The target is a MutT/nudix family protein from Bacillota.

Target sequence: MGMSDYYKKLREKVGDELIFMPSVAGIVRNDLGEILLQNKGNGEKWSLPAGAIELGEAPAEAVVREVWEETGLYVVPIKLLGVFGGKDYRYQYPNGHQVEYNIFMFECVIQSEELSPVDNETAELQYFSPSNMPELALPYPTDLFLHNENNELYFQWNEQWLKNLSQK

Starting minibinder: RAGVYTERALERLESLSEAALEKTGGDEEAARELLERAWKRMGGGVDDPERRAAADEVYREFVRRRR

In silico complex, binder last:
Amino acid sequence: MGMSDYYKKLREKVGDELIFMPSVAGIVRNDLGEILLQNKGNGEKWSLPAGAIELGEAPAEAVVREVWEETGLYVVPIKLLGVFGGKDYRYQYPNGHQVEYNIFMFECVIQSEELSPVDNETAELQYFSPSNMPELALPYPTDLFLHNENNELYFQWNEQWLKNLSQK
Amino acid sequence: RAGVYTERALERLESLSEAALEKTGGDEEAARELLERAWKRMGGGVDDPERRAAADEVYREFVRRRR
Repeated sequence: MGMSDYYKKLREKVGDELIFMPSVAGIVRNDLGEILLQNKGNGEKWSLPAGAIELGEAPAEAVVREVWEETGLYVVPIKLLGVFGGKDYRYQYPNGHQVEYNIFMFECVIQSEELSPVDNETAELQYFSPSNMPELALPYPTDLFLHNENNELYFQWNEQWLKNLSQK
Repeated sequence: RAGVYTERALERLESLSEAALEKTGGDEEAARELLERAWKRMGGGVDDPERRAAADEVYREFVRRRR
């Protein structure tokens, strides 16, 4: 049984219920500084190469696999850019399945390209300037695309979250 | 760096040209098709006519030198 079977079996047990999905996303930049996005052509918005972490995978391992599966590119993750989660990172698939993502985002550098096509060439792939990004499926902060801060990891923080505890 | 591509991008394009010719047994037209698909996936700007022409020139020069 492959690791991909885990999510199928989970859905057989829980149906359309909202589940957590540990996930990764890759910011893949070309030598011109542009960012790779994909569009599946089914009315969905542009998105980063991304996918679920499978049982037994480290997050960096997962981002390497997902980028290769979706684009055919061999990449090296060189930096963890941030972690994202919460209500703003929910998605409902066309089949009705609901997820709340927990996302590890990596900066990735293209290492090489195999000359043979990969199976996922049916998705549209396009590079975009970081200053002219299209609307994305998930609400990542736009500063992630414009520049890197000195190795600082992004995480969501709101002082009200602490204050809410004292108000319970 | 002046020109259409950076030095790194030119190095990648030349390396891909060599690999494409090797994979196709020296078939220059088949190799060009493989190269173009690979270069597009790597974000070589093939939808920009100036960049497409520059990549084509690098490939033609590589082929010329190989003969």

Every structure and binding outcome here comes from computation rather than experiment.

The first mutant changes serine 15 to glutamate in the binder's first helix, where the serine has no lasting contact with the target. Relative to the starting design, the predicted interaction is far weaker. The mutant cannot be placed on the target with confidence, and the contacts do not explain why.

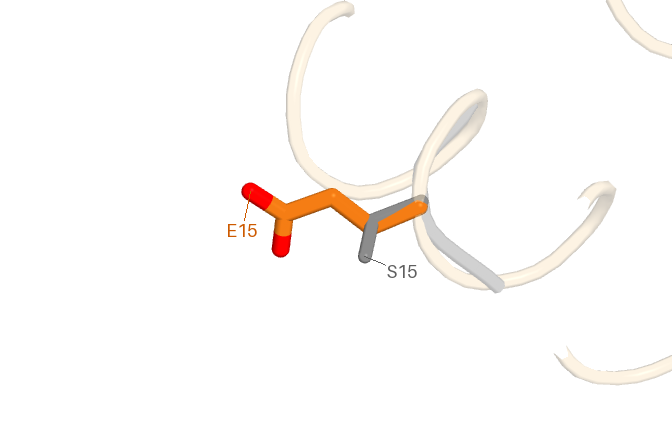
Serine 15 to glutamate, overlaid on the earlier pose, with the old side chain gray and the new one orange; target residues, blue in these close-ups, are too distant to appear. Each close-up shows one of several predicted models, with close polar atoms joined by dashes; the text follows the consensus of the predictions, so the two can differ.

Next comes leucine 16 to asparagine, at a first-helix position that grazes the target's Glu113 and Leu115. This mutant is predicted to bind much worse and has no reliable pose. A polar amide may be a poor substitute for leucine beside the hydrophobic Leu115.

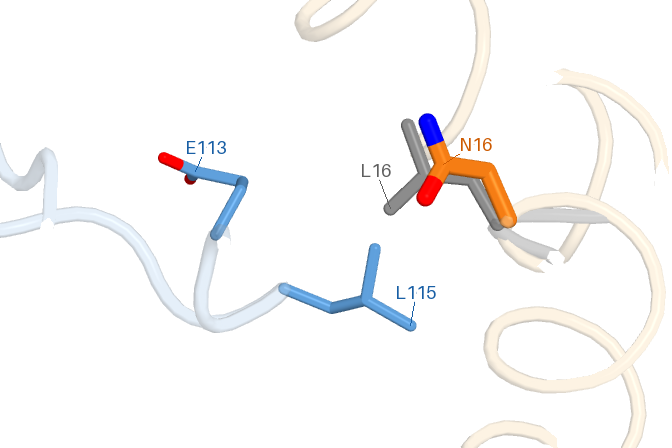
Leucine 16 to asparagine, overlaid on the earlier pose, with target Glu113 and Leu115.

Glutamate 36 to isoleucine alters a second-helix residue that makes no regular contact with the target. Predicted engagement intensifies greatly, and this becomes the best design so far. Ile36 also stays off the target, but the binder's Arg37 now hydrogen-bonds to the backbone of target Ser116 and rests against Asp119, while binder Arg41 packs against Glu113. The effect is probably indirect, perhaps through how the helix sits or the removal of a negative charge near an acidic surface.

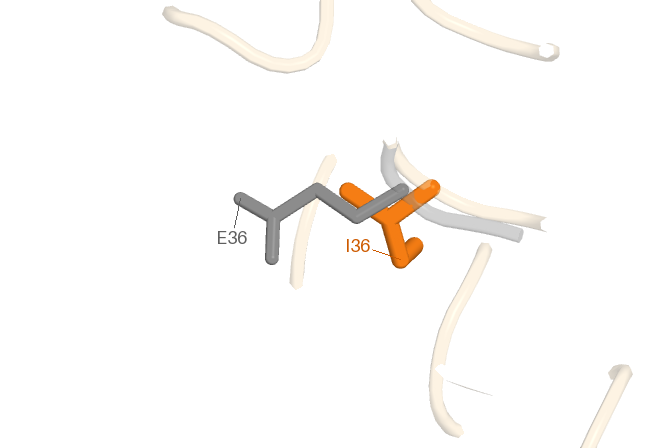
Glutamate 36 to isoleucine, with no target residue near enough to show.

The next mutant combines leucine 16 to valine, leucine 34 to phenylalanine and alanine 38 to tyrosine. Both leucines lie against the target's Leu115, and the alanine against its Glu113. Compared with the best design so far, the computed interaction is far weaker. No dependable pose emerges. The aromatic rings may crowd a close fit, though no single mutation can be blamed.

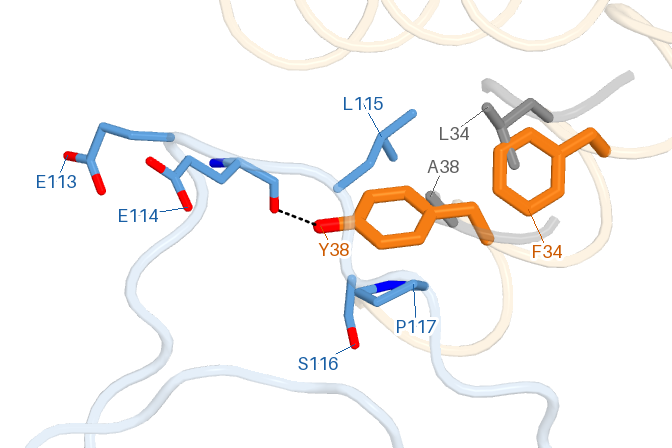
Alanine 38 to tyrosine and leucine 34 to phenylalanine, with target residues Glu113 to Pro117.

Serine 15 to glutamate returns, now alongside Ile36, and the serine again starts without a stable target contact. This time the mutant is predicted to bind about the same, and it is not kept. Glu15 forms no lasting contact either. The contrast with its first appearance suggests that a mutation's cost depends on the design that receives it.

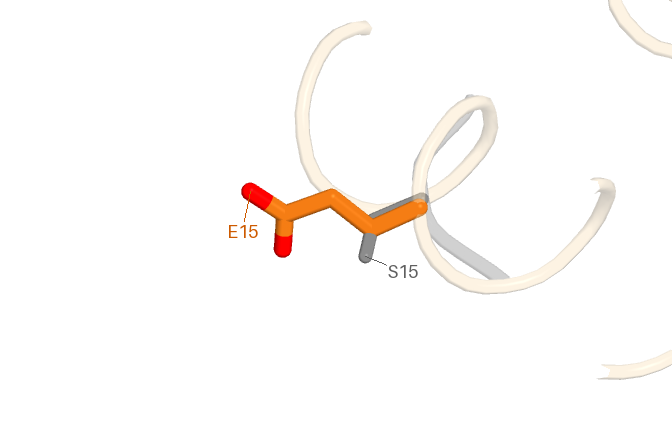
Serine 15 to glutamate in the Ile36 design, with no target residue in range.

Arginine 37 to valine replaces the binder side chain that hydrogen-bonds to the target's Ser116 backbone and leans on Asp119. Modelled engagement fades sharply. Val37 only brushes Ser116, and binder Met42 loses touch with Ser112. New backbone hydrogen bonds, from binder Lys23 to Leu115 and binder Arg41 to Val118, do not compensate. This acidic loop seems to call for a long, positively charged hydrogen-bond donor.

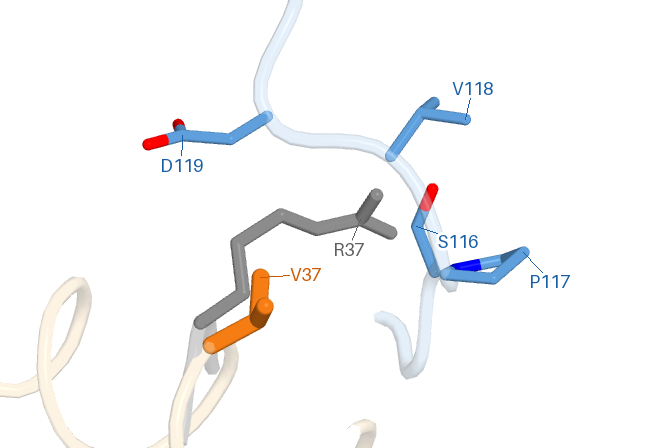
Arginine 37 to valine, with target residues Ser116 to Asp119.

Arginine 12 to glutamine, leucine 34 to tyrosine and arginine 41 to proline come together. Arg12 hydrogen-bonds to the target's Ile110 backbone, and Leu34 touches its Leu115. Arg41 forms salt bridges with target Glu113 and Asp119, and bonds to Tyr127 through its own backbone. These mutations make the predicted interaction far weaker, leaving no trustworthy pose. Proline is a plausible culprit, since it removes the charge and can distort a helix, but its effect is not isolated.

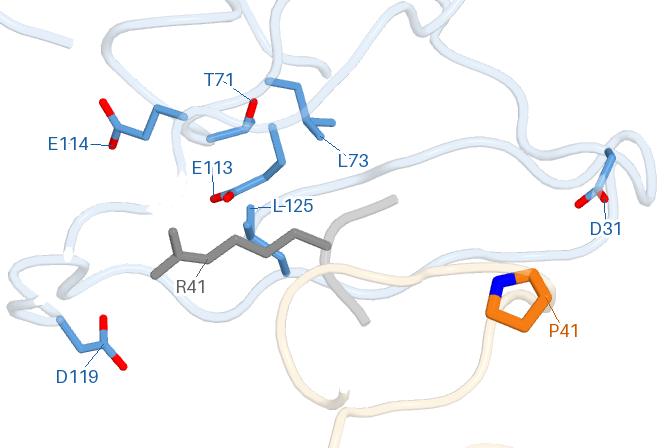
Arginine 41 to proline, overlaid on the earlier pose, with target residues including Thr71, Glu113 and Asp119.

Another mutant joins serine 15 to glutamate with glutamate 33 to arginine in the second helix and glycine 44 to phenylalanine in the following loop. None of the original residues holds a contact with the target. The mutant is predicted to bind better and becomes the best design so far, carrying all these mutations forward with Ile36.

The new side chains also stay clear of the target. Elsewhere, binder Ala20 meets Leu115, Arg37 trades its Asp119 contact for a salt bridge with Glu113, and Arg41 bonds to the Thr71 backbone. Arg33 may suit the acidic surface, but the credit belongs to the combination.

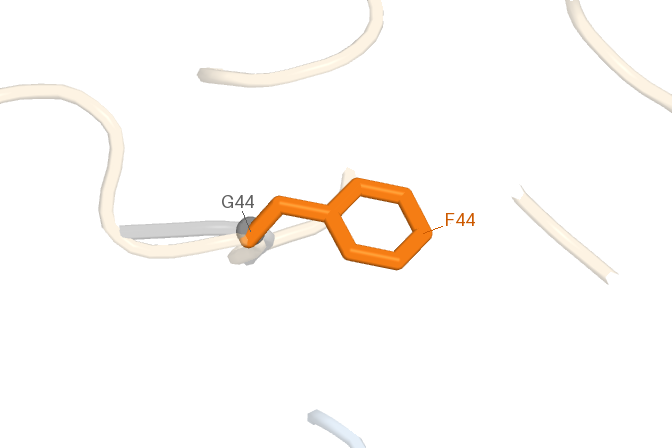
Glycine 44 to phenylalanine, with no target residue close enough to draw.

Arginine 12 to asparagine, alanine 20 to valine and methionine 42 to glutamine are tried together. Arg12 bonds to the target's Ile110 backbone, Ala20 touches its Leu115, and Met42 lies across its Leu73, Ile110, Ser112 and Glu113. Predicted engagement fades. Asn12 contacts Ser112 instead, Val20 stays on Leu115, and Gln42 hydrogen-bonds to Ser112 but leaves Leu73 and Glu113. Binder Arg37 loses its salt bridge, and binder Glu15 comes near the like-charged Glu113. The new polar bonds apparently cannot repay these costs.

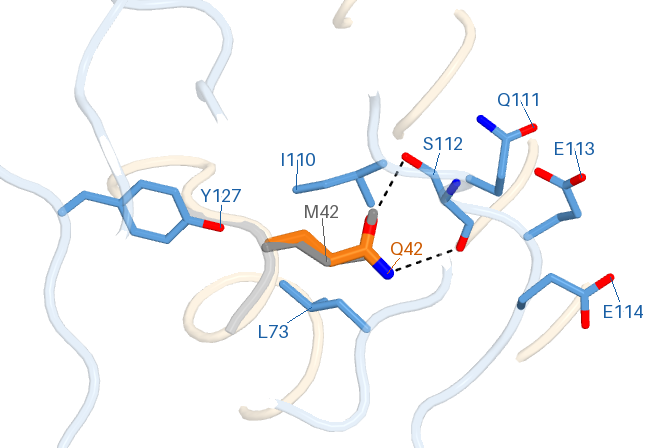
Methionine 42 to glutamine, with target Leu73, Ile110, Ser112 and their neighbors.

Valine 4 to isoleucine affects a loop residue near the binder's N-terminus with no persistent target contact. Against the best design so far, the modelled interaction is neither stronger nor weaker, and valine stays. Ile4 is likewise away from the interface, so its extra carbon probably matters little.

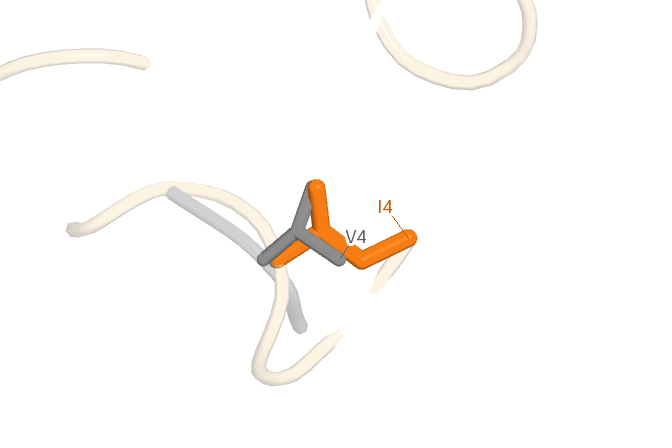
Valine 4 to isoleucine, with no target residue nearby.

Methionine 42 to leucine changes only the binder residue that spans the target's Leu73, Ile110, Ser112 and Glu113. The mutant is expected to bind much worse. Leu42 keeps most of these partners but misses Ser112. Binder Leu16 and Ala20 come off Leu115, and Arg37 loses its bridge to Glu113. Hydrophobicity alone seems insufficient here, and methionine's flexible, unbranched shape may let the rest of the interface settle.

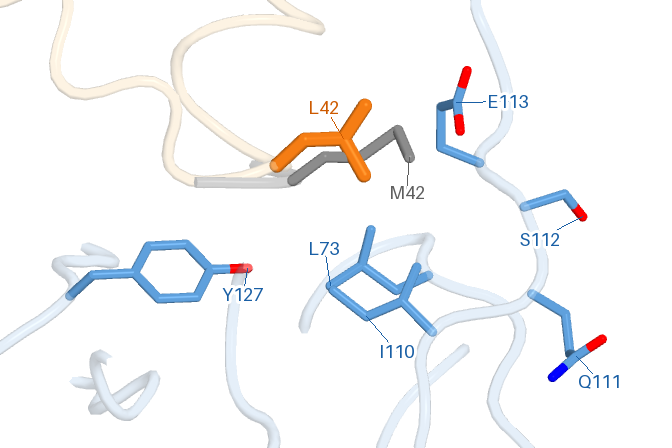
Methionine 42 to leucine, with target residues including Leu73, Ile110, Ser112 and Glu113.

Alanine 19 to valine is combined with alanine 38 to lysine and methionine 42 to tyrosine. Ala19 skims the target's Leu115, Ala38 sits against its Glu113, and Met42 covers the patch around its Leu73 and Ile110. Computed engagement fades, and the binder shifts position. Val19 packs along Glu113 to Leu115, Lys38 forms a salt bridge with Asp119, and both Lys38 and Tyr42 hydrogen-bond to the loop's backbone. However, binder Arg37 gives up Glu113 and Ser116 for Asp119. The larger side chains may force a less favorable fit despite their added contacts.

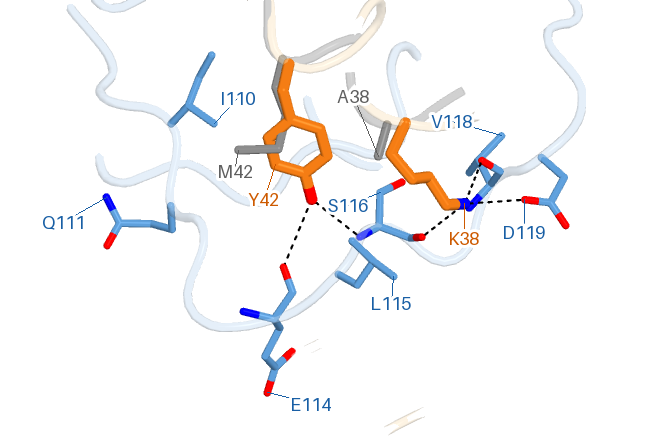
Methionine 42 to tyrosine and alanine 38 to lysine, with target residues including Ile110, Glu114, Ser116 and Asp119.

Leucine 34 to glutamate swaps a second-helix residue that packs against the target's Leu115. Relative to the best design so far, the predicted interaction is far weaker. Glu34 hardly reaches Leu115, binder Leu16 and Ala20 lose it too, and the bridge from binder Arg37 to Glu113 disappears. The carboxylate probably disrupts the hydrophobic cluster while bringing negative charge toward an acidic loop.

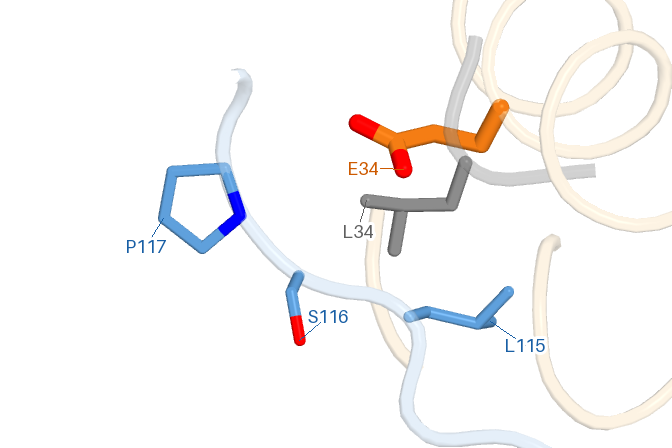
Leucine 34 to glutamate, with target Leu115, Ser116 and Pro117.

Arginine 41 to glutamate reverses the charge of a binder residue that bridges to the target's Glu113 and Glu114 and hydrogen-bonds with Thr71 and Tyr127. This mutant is predicted to bind much worse, and its position on the target is uncertain. Repulsion likely replaces attraction between the side chain and those glutamates.

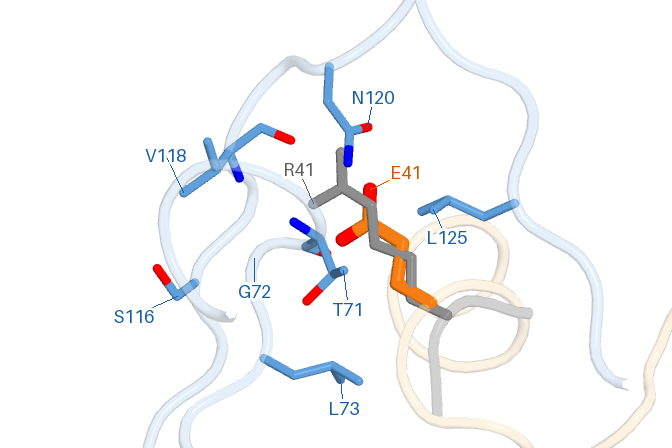
Arginine 41 to glutamate, with target residues including Thr71, Gly72 and Leu73.

Alanine 38 to asparagine enlarges the small binder side chain lying against the target's Glu113. Modelled engagement drops steeply. Asn38 instead touches Leu115 and bonds to the Ser116 backbone. Binder Arg12 loses its bond to Ile110, Ala20 leaves Leu115, and Arg37 switches from Glu113 to Asp119. Even modest bulk here appears to disturb how the helix sits on the loop.

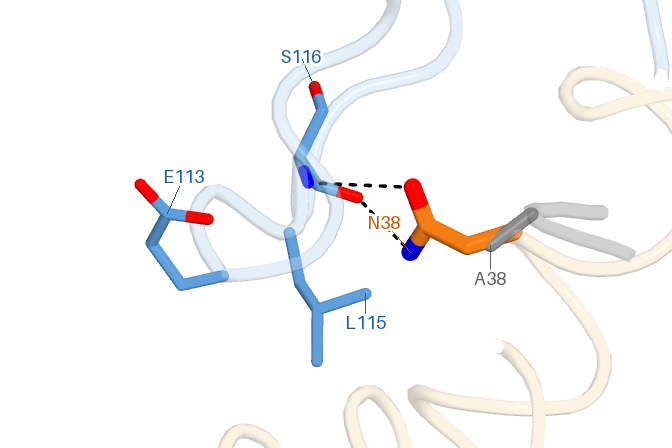
Alanine 38 to asparagine, with target Glu113, Leu115 and Ser116.

Alanine 38 to arginine puts a positive charge at the same position beside the target's Glu113. Compared with the best design so far, the computed interaction is far weaker. Arg38 does form a salt bridge with Glu113 and reaches Leu115, but binder Leu16, Ala20 and Leu34 all lose their hold on Leu115. As with the other replacements at position 38, size seems to matter more than an added polar contact.

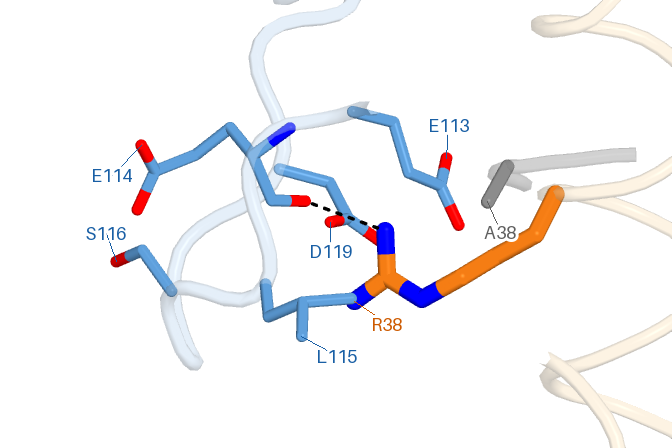
Alanine 38 to arginine, with target residues Glu113 to Ser116 and Asp119.

Leucine 34 to lysine revisits the binder's second-helix contact with target Leu115. The mutant is expected to bind worse. Lys34 still packs against Leu115 and adds a hydrogen bond to its backbone, while binder Ala20 loses that contact. The penalty is milder than with glutamate, perhaps because lysine's long carbon chain partly mimics leucine and its charge suits the loop.

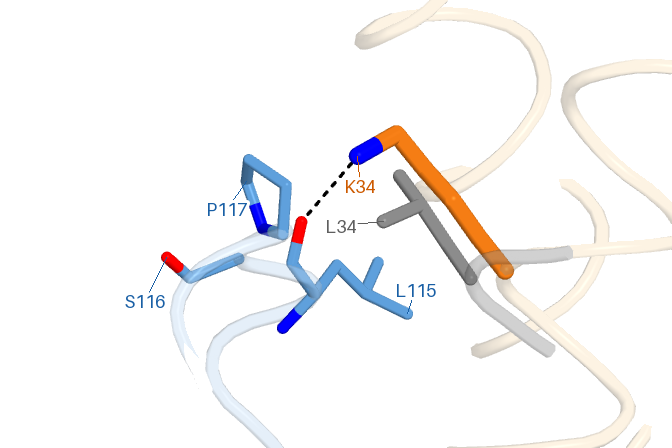
Leucine 34 to lysine, with target Leu115, Ser116 and Pro117.

Arginine 41 to glutamine neutralizes the binder side chain that pairs with the target's Glu113 and Glu114 and bonds to its Thr71 backbone. Predicted engagement fades sharply. Gln41 retains the hydrogen bonds with Thr71 and Tyr127 and adds one to the Gly72 backbone, but the salt bridges are gone, as is the one from binder Arg37 to Glu113. Together with the glutamate result, this suggests that positive charge matters here beyond hydrogen bonding.

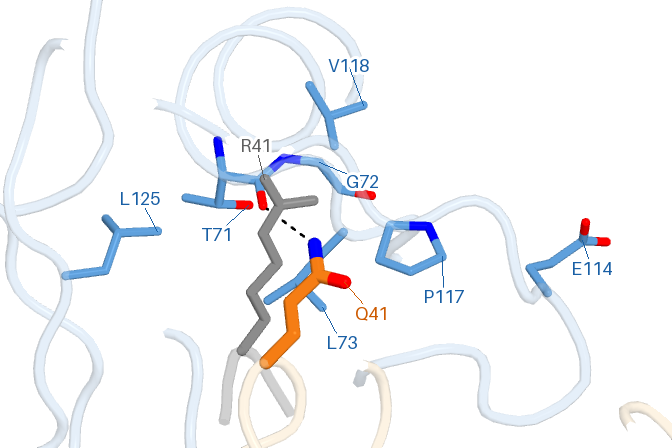
Arginine 41 to glutamine, with target residues including Thr71, Gly72, Leu73 and Glu114.

The best design overall carries serine 15 to glutamate, glutamate 33 to arginine, glutamate 36 to isoleucine and glycine 44 to phenylalanine. It has a confidently modelled interface and is predicted to bind far better than the start, although none of these residues steadily touches the target.

Final sequence: RAGVYTERALERLEELSEAALEKTGGDEEAARRLLIRAWKRMGFGVDDPERRAAADEVYREFVRRRR

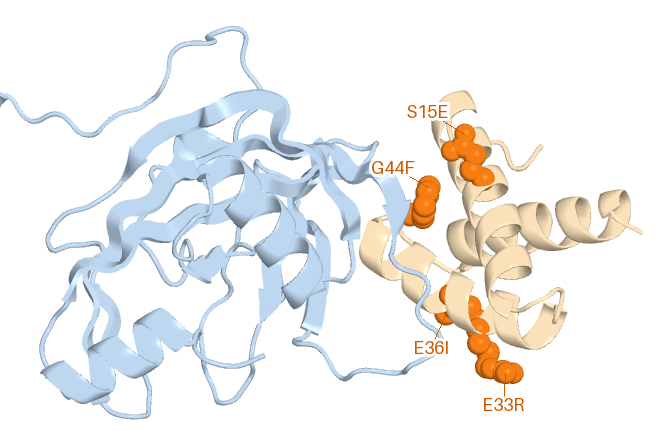
The final complex, with the target pale blue, the binder pale orange and the side chains that differ from the start as orange spheres.

Against this target, the predictions favor a binder that grips the stretch from Ile110 to Ser116 with both charge and close packing. Arginines at binder positions 37 and 41 meet the target's Glu113, with Arg41 also reaching Glu114, and both hydrogen-bond to the target's backbone. Binder Leu16, Ala20, Lys23 and Leu34 surround the target's Leu115, with leucine preferred at 16 and 34. Position 38 does best as a small alanine, and position 42 as a flexible methionine over target Leu73 and Ile110. Hydrogen bonds from binder Arg12 to the Ile110 backbone and from the binder's Gly43 backbone to Asn30 complete the interface, though neither is tested alone.

The predictions disfavor losing the positive charge at 37 or 41, adding bulk at 38, branching at 42, and polar replacements for the leucines, especially an acidic one at 34. They favor preserving this core and varying the positions just outside it.